Researcher: The starting design is a 64-residue minibinder with this sequence: QKKFESEEDEELYEFFKKFLKEVLEIFKELGLDEDDILEFLEEMAEILTDDEFVIFLQAYDDIQ

Its target is a HEPN domain-containing protein from Candidatus Hakubella thermalkaliphila, possibly just one domain of it: MKYEKEIKIIREKARENLASAELLLNEGFYDSAVSRAYYAMFYMAEAILLTKELTFSKHSAVIAAFGHHFAKANVLPKELHQHLREAFEKRQKGDYEFLIKIDQAEATDILEKAKKFFEKTEEYLLGEGYDVSDR

The two are predicted to dock like this:
Amino acid sequence: MKYEKEIKIIREKARENLASAELLLNEGFYDSAVSRAYYAMFYMAEAILLTKELTFSKHSAVIAAFGHHFAKANVLPKELHQHLREAFEKRQKGDYEFLIKIDQAEATDILEKAKKFFEKTEEYLLGEGYDVSDR
Amino acid sequence: QKKFESEEDEELYEFFKKFLKEVLEIFKELGLDEDDILEFLEEMAEILTDDEFVIFLQAYDDIQ
Repeated sequence: MKYEKEIKIIREKARENLASAELLLNEGFYDSAVSRAYYAMFYMAEAILLTKELTFSKHSAVIAAFGHHFAKANVLPKELHQHLREAFEKRQKGDYEFLIKIDQAEATDILEKAKKFFEKTEEYLLGEGYDVSDR
Repeated sequence: QKKFESEEDEELYEFFKKFLKEVLEIFKELGLDEDDILEFLEEMAEILTDDEFVIFLQAYDDIQ
């Protein structure tokens, strides 16, 4: 499969970010947990776009392309795009909103969405014949 | 240099780059951020054909 090696590497980066998000959540570092959860989703969006031979350097381009090629086209559930957008926005707002902190409930919610995003995008990759297994 | 195999696609890419440079200058002048840009890109996805939108996003990604 074209780009299979790259997709496998990117999927592993996503998995590591997801694991880091869970550890940070458990230790009460909610802003950091949300950031790691965002990157887990973002990397899987980059990986799945490689199946279309698409790469972008800007986050907004990746998110827009994912929405167009996979959510709008009904290839994946539309909520995945919404969850990616939500995480993107919260990561940025967390840097600028000093009076509003991300709490445990919100970080837990984003992490659950990131796990679903990872599972659904990994399922798509496997269903298309990409070897993204740990083996 | 050449971005696309089709001369028509290359011409569209260059048009989109010129258009986007103007739009993003306006966005900067108005104080709009990357969330606003993302919304704009997604609105363009509703207007453009699939093939046009791929070219549009590539043009967006390539401008500095």

How does the binder sit?

Modeller: Every structure and binding effect here is computed, not measured. The binder's second helix lays Leu38 and Leu41 against target Ser60 and Ala64. Its third runs from target His68 to the loop spanning Phe56 to Lys58.

Researcher: Would E34D/D50S/D61R outcompete the starting design?

Modeller: No, it is predicted to lose badly. Binder Glu34 rests on target Phe88, Asp50 hydrogen-bonds to His68, and Asp61 to Ser57 and the loop backbone. The variant has no reliable pose, but arginine may be too long for that loop.

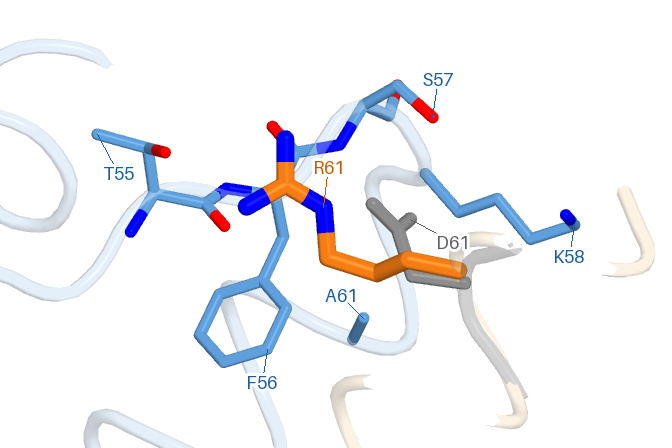
D61R overlaid on the earlier pose near target Phe56, Ser57 and Lys58, with the old side chain gray, the new orange and target residues blue. Each close-up shows one of several predicted models, with close polar atoms joined by dashes; the text goes by what most predictions agree on, which may be fewer bonds.

Researcher: Is E42F/D61K likely to harm binding?

Modeller: Yes, likely severely. Binder Glu42 normally hydrogen-bonds to target His81 and forms a salt bridge with Arg85. Phenylalanine cannot replace those bonds, and lysine lacks Asp61's hydrogen-bond acceptors. With no clear pose, either could be responsible.

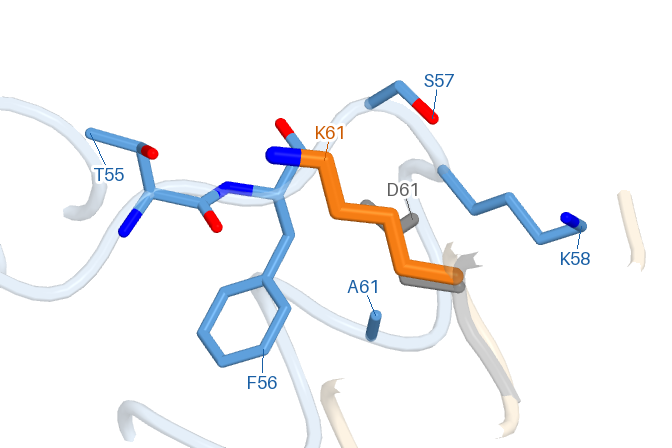
D61K overlaid on the earlier pose beside target Phe56, Ser57 and Lys58.

Researcher: Suppose we introduce F53Y/D61E. What happens?

Modeller: Binding probably weakens sharply, and the placement becomes uncertain. Binder Phe53, which leans on target His68, gains a hydroxyl. Glutamate keeps Asp61's charge, but its extra carbon may misalign the loop hydrogen bonds.

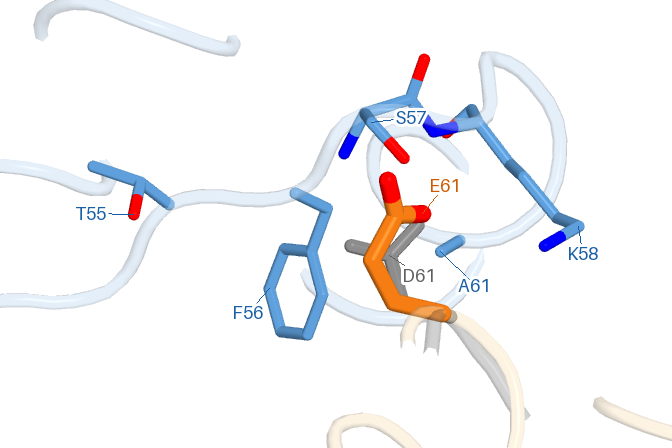
D61E overlaid on the earlier pose beside target Phe56, Ser57 and Lys58.

Researcher: Would E42I/Q58H beat the starting design?

Modeller: Yes, plausibly it would. Binder Ile42 gives up glutamate's polar bonds but still packs against target His81 and Arg85, while binder Glu39 takes over the salt bridge. His58 settles against target Phe56, which glutamine only grazed. This becomes the parent sequence, the best so far, on which further mutations build.

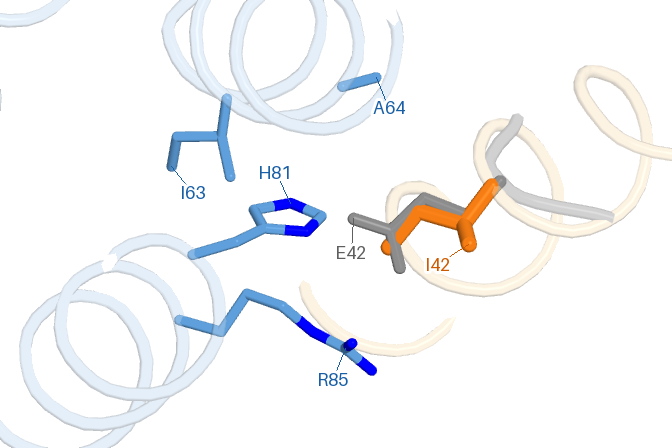
E42I near target Ala64, His81 and Arg85.

Researcher: Is E46Q/F53I/V54L likely to hurt?

Modeller: Yes, the predicted harm is large, with no dependable pose. Glutamine removes binder Glu46's salt bridge to target Lys72, and isoleucine removes the ring against His68. Leucine enlarges Val54, which only skims target Leu54 and His69.

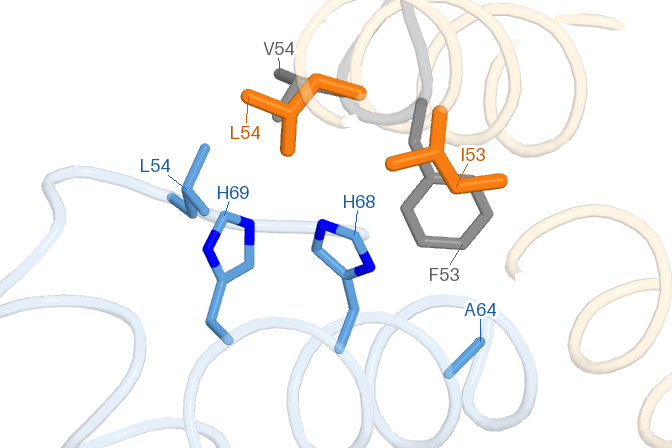
F53I and V54L near target Leu54, His68 and His69.

Researcher: What would A45K/Y60H/D61S do to binding?

Modeller: It would probably weaken greatly, and no convincing pose emerges. Binder Ala45 sits by target His68 and Lys72, where another lysine may be repelled. Histidine may not reproduce Tyr60's hydrogen bond to target Ser60, and serine may fall short of Asp61's loop partners.

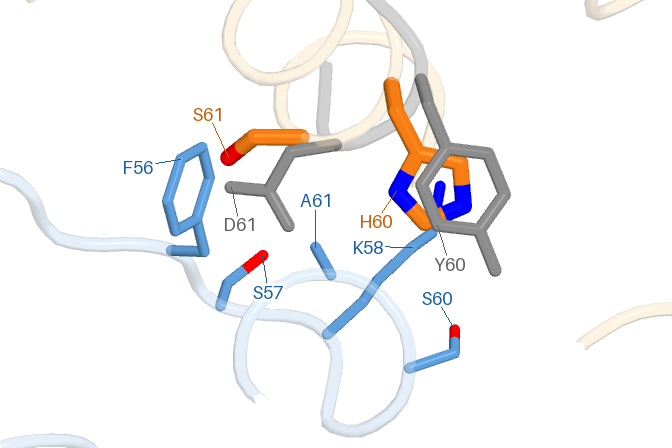
Y60H and D61S overlaid on the earlier pose near target Ser57, Lys58 and Ser60.

Researcher: Would E34F/D35N/Y60F outcompete the parent sequence?

Modeller: No, plausibly it would lose by a wide margin. Binder Phe34 adds packing on target Ser60 and Ile63, and Asn35 removes a negative charge near Glu89. But Phe60 loses tyrosine's hydrogen bonds to Ser60 and Lys58, and binder Leu38 slips off Ser60 and Phe88. Those losses may outweigh the gains.

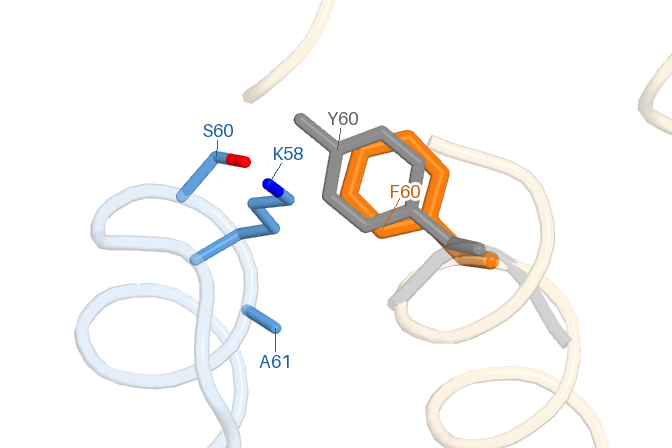
Y60F beside target Lys58, Ser60 and Ala61.

Researcher: Is A45D/F53Y/D61N likely to be harmful?

Modeller: No, likely beneficial, so it becomes the parent sequence. Binder Asp45 adds a salt bridge to target Lys72 and a hydrogen bond to His68, while Asp50 shifts from bonding that histidine to packing against it. Tyr53 keeps a ring there. Asn61, close to aspartate in shape, preserves the loop hydrogen bonds. Its survival here alongside Tyr53 also suggests that D61E was the trouble in F53Y/D61E.

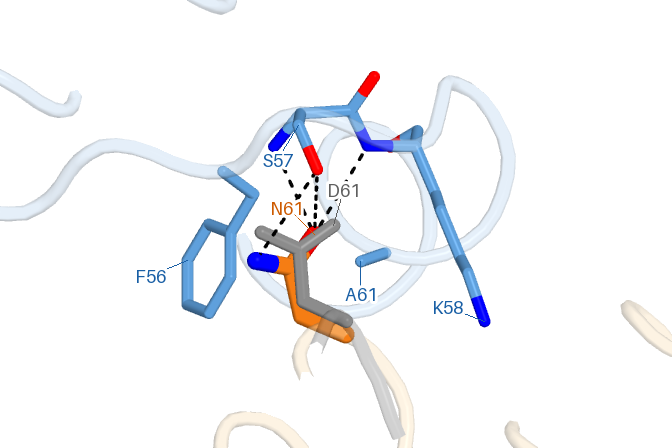
D61N beside target Phe56, Ser57, Lys58 and Ala61.

Researcher: Suppose we make L38V/L41F/D50N. How does binding respond?

Modeller: It probably drops steeply. Binder Val38 touches target Arg85 but loses leucine's reach to Ile63, Ala64 and Phe88, while Phe41 loses Ser60. Asn50 still rests on His68, so I suspect the leucines' fit is what matters.

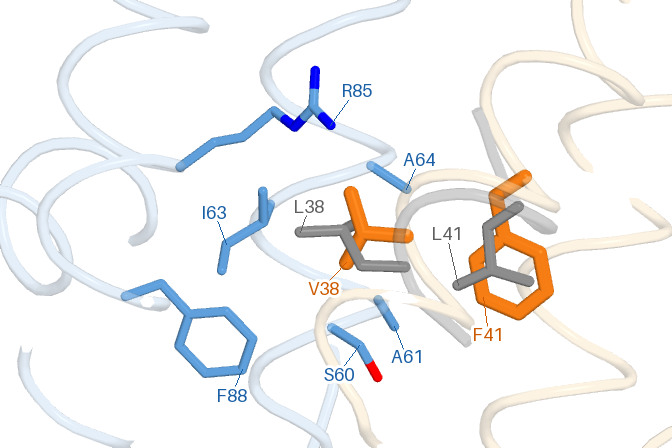
L38V and L41F near target Ser60, Ile63, Ala64 and Phe88.

Researcher: Would E34K/Y60F win against the parent sequence?

Modeller: No, it is predicted to fall far behind, without a trustworthy pose. Lysine reverses binder Glu34's charge beside target Phe88, and Phe60 lacks tyrosine's hydroxyl. Both Y60F variants fare poorly, hinting that the hydroxyl matters, though neither isolates it.

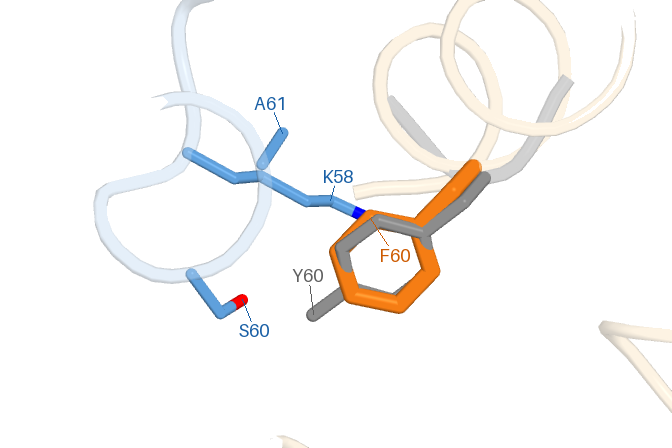
Y60F overlaid on the earlier pose beside target Lys58, Ser60 and Ala61.

Researcher: Is D35N/N61K likely to damage binding?

Modeller: Yes, likely heavily, and the pose is unresolved. Neutralizing binder Asp35 should ease repulsion from target Glu89, so suspicion falls on the long lysine replacing Asn61 at the loop. However, D35N has now appeared in two poor variants and cannot be cleared.

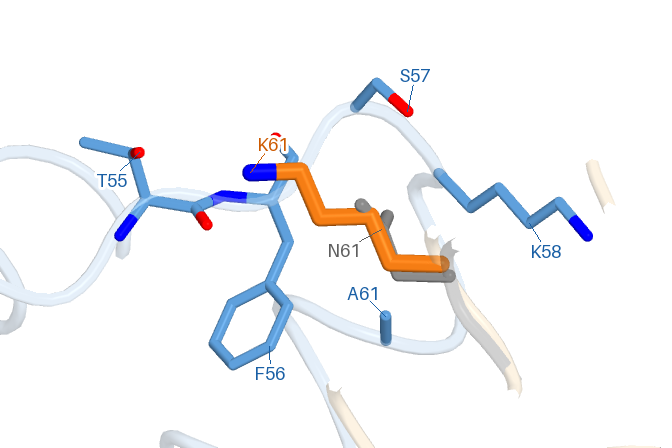
N61K overlaid on the earlier pose beside target Phe56, Ser57 and Lys58.

Researcher: What happens with E34D/Y53L?

Modeller: Binding would probably weaken. Binder Asp34 still touches target Phe88, and Leu53 still touches His68. Binder Asp45 stops packing on Lys72, while Asp50 regains its hydrogen bond to His68. The contacts explain little, though a flat ring may suit histidine better than leucine does.

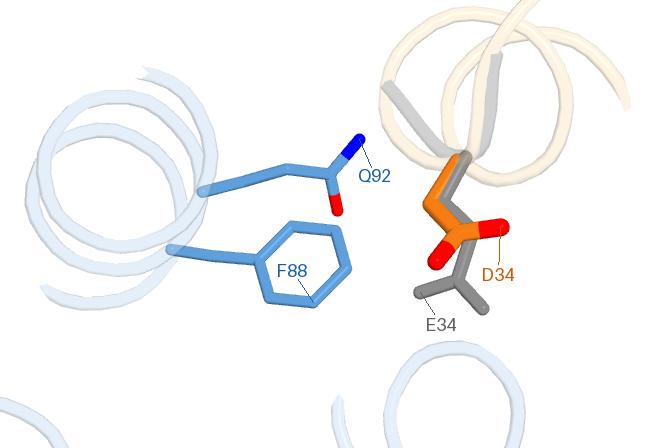
E34D near target Phe88 and Gln92.

Researcher: Would L57Y/N61E outcompete the parent sequence?

Modeller: No, plausibly it would lose heavily, and it finds no credible pose. Binder Leu57 nestles against target Phe56, Ala64 and Ala65, where tyrosine may be too bulky. Glutamate again lengthens the side chain that bonds to the loop.

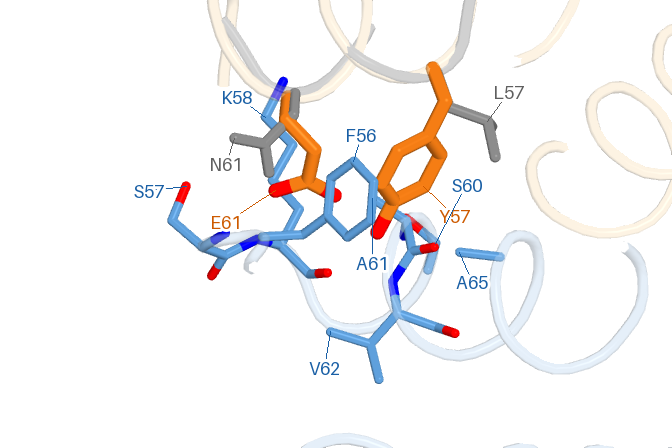
L57Y and N61E overlaid on the earlier pose near target Phe56, Ser57, Lys58 and Ala65.

Researcher: Is D35Y/E39N likely to be harmful?

Modeller: No, likely helpful, and it becomes the parent sequence. Binder Tyr35 removes the like charge near target Glu89 and packs on both Glu89 and Phe88. Asn39 swaps the Arg85 salt bridge for a hydrogen bond. Nearby, binder Asp33 gains a salt bridge to Lys93, and Glu34 gains hydrogen bonds to Ser60. The mutations' separate contributions are unknown.

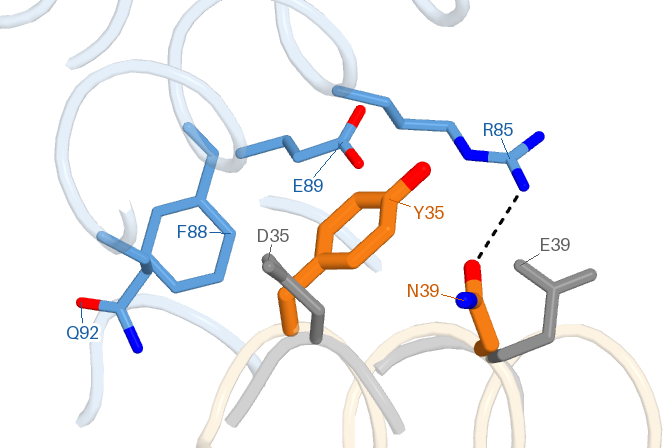
D35Y and E39N near target Arg85, Phe88 and Glu89.

Researcher: Suppose E5K/S6T is introduced. What happens to binding?

Modeller: Probably little change at all. Both positions lie in the binder's N-terminal loop, with no lasting target contact before or after. The parent sequence stays.

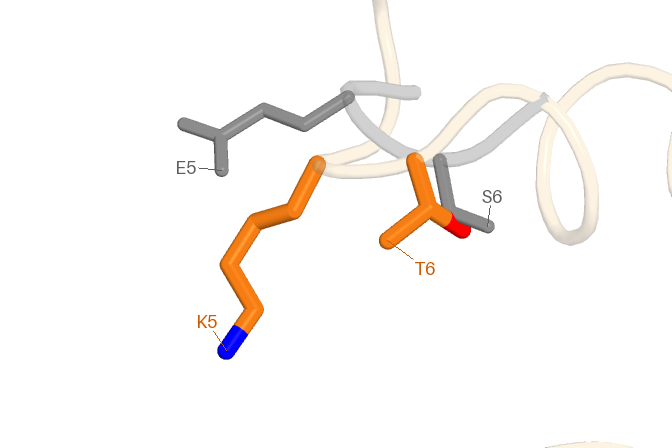
E5K and S6T, with no target residue close enough to draw.

Researcher: Would E29R/E34D outcompete it?

Modeller: Plausibly not; they look evenly matched, so nothing is adopted. Binder position 29, in the first helix, stays clear of the interface. Asp34 loses glutamate's contacts with target Ser60 but keeps Phe88, so those hydrogen bonds seem dispensable. That points toward Y53L as the liability in E34D/Y53L, although the parent sequence differed.

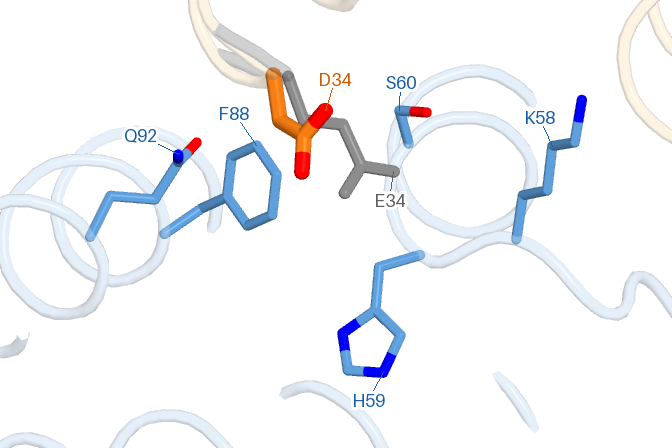
E34D near target Ser60, Phe88 and Gln92.

Researcher: Is K2Y/D33N/I63V likely to harm binding?

Modeller: No, likely neutral, and the parent sequence stands. Binder position 2 makes no stable contact either way. Asn33 gives up the salt bridge to target Lys93 and only brushes Gln92. Val63 keeps isoleucine's hydrogen bond to Lys58, which uses the binder's backbone.

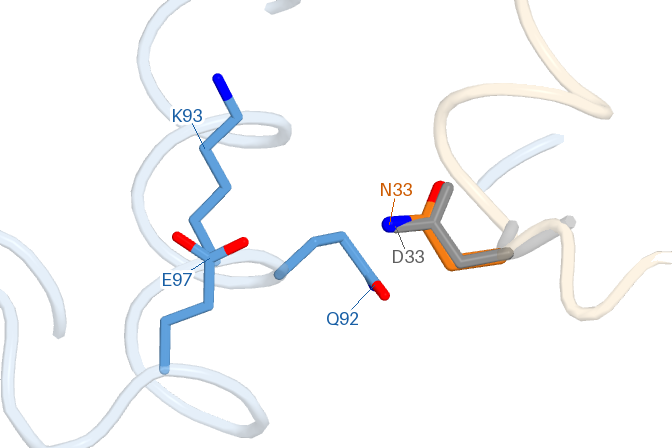
D33N near target Gln92 and Lys93.

Researcher: Which design is best overall?

Modeller: The one combining E42I/Q58H, A45D/F53Y/D61N and D35Y/E39N. It has a confidently modelled interface and is predicted to bind far better than the start: QKKFESEEDEELYEFFKKFLKEVLEIFKELGLDEYDILNFLIEMDEILTDDEYVIFLHAYNDIQ

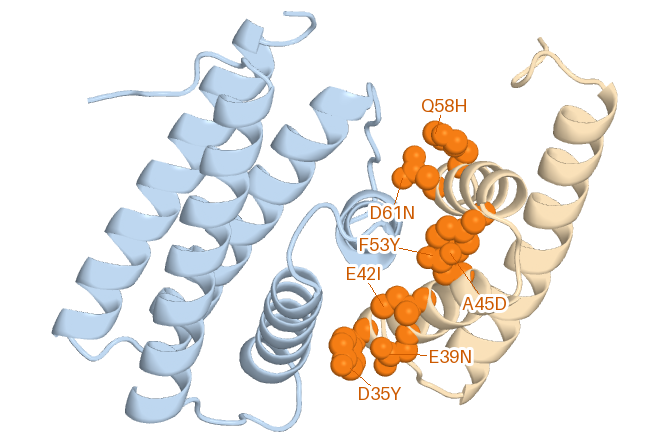
The final complex, with the target pale blue, the binder pale orange and side chains that differ from the start as orange spheres.

Researcher: So what does this target want from a binder?

Modeller: The predictions favor leucines at binder positions 38, 41 and 57, covering the surface around target Ala64. At the target's loop, they favor asparagine or aspartate at 61, flanked by Tyr60 bonding to target Ser60 and His58 against Phe56. Target His68 and Lys72 suit an aromatic ring at 53 and aspartate at 45. The stretch from His81 to Glu89 suits binder Ile42, Asn39 and Tyr35.

They argue against longer side chains or serine at 61, resizing the leucines, and losing the ring at 53 or the hydroxyl at 60. The binder's N-terminal loop and its salt bridge to Lys93 seem to matter little. Because these mutations all come in groups, each single-position preference remains an inference.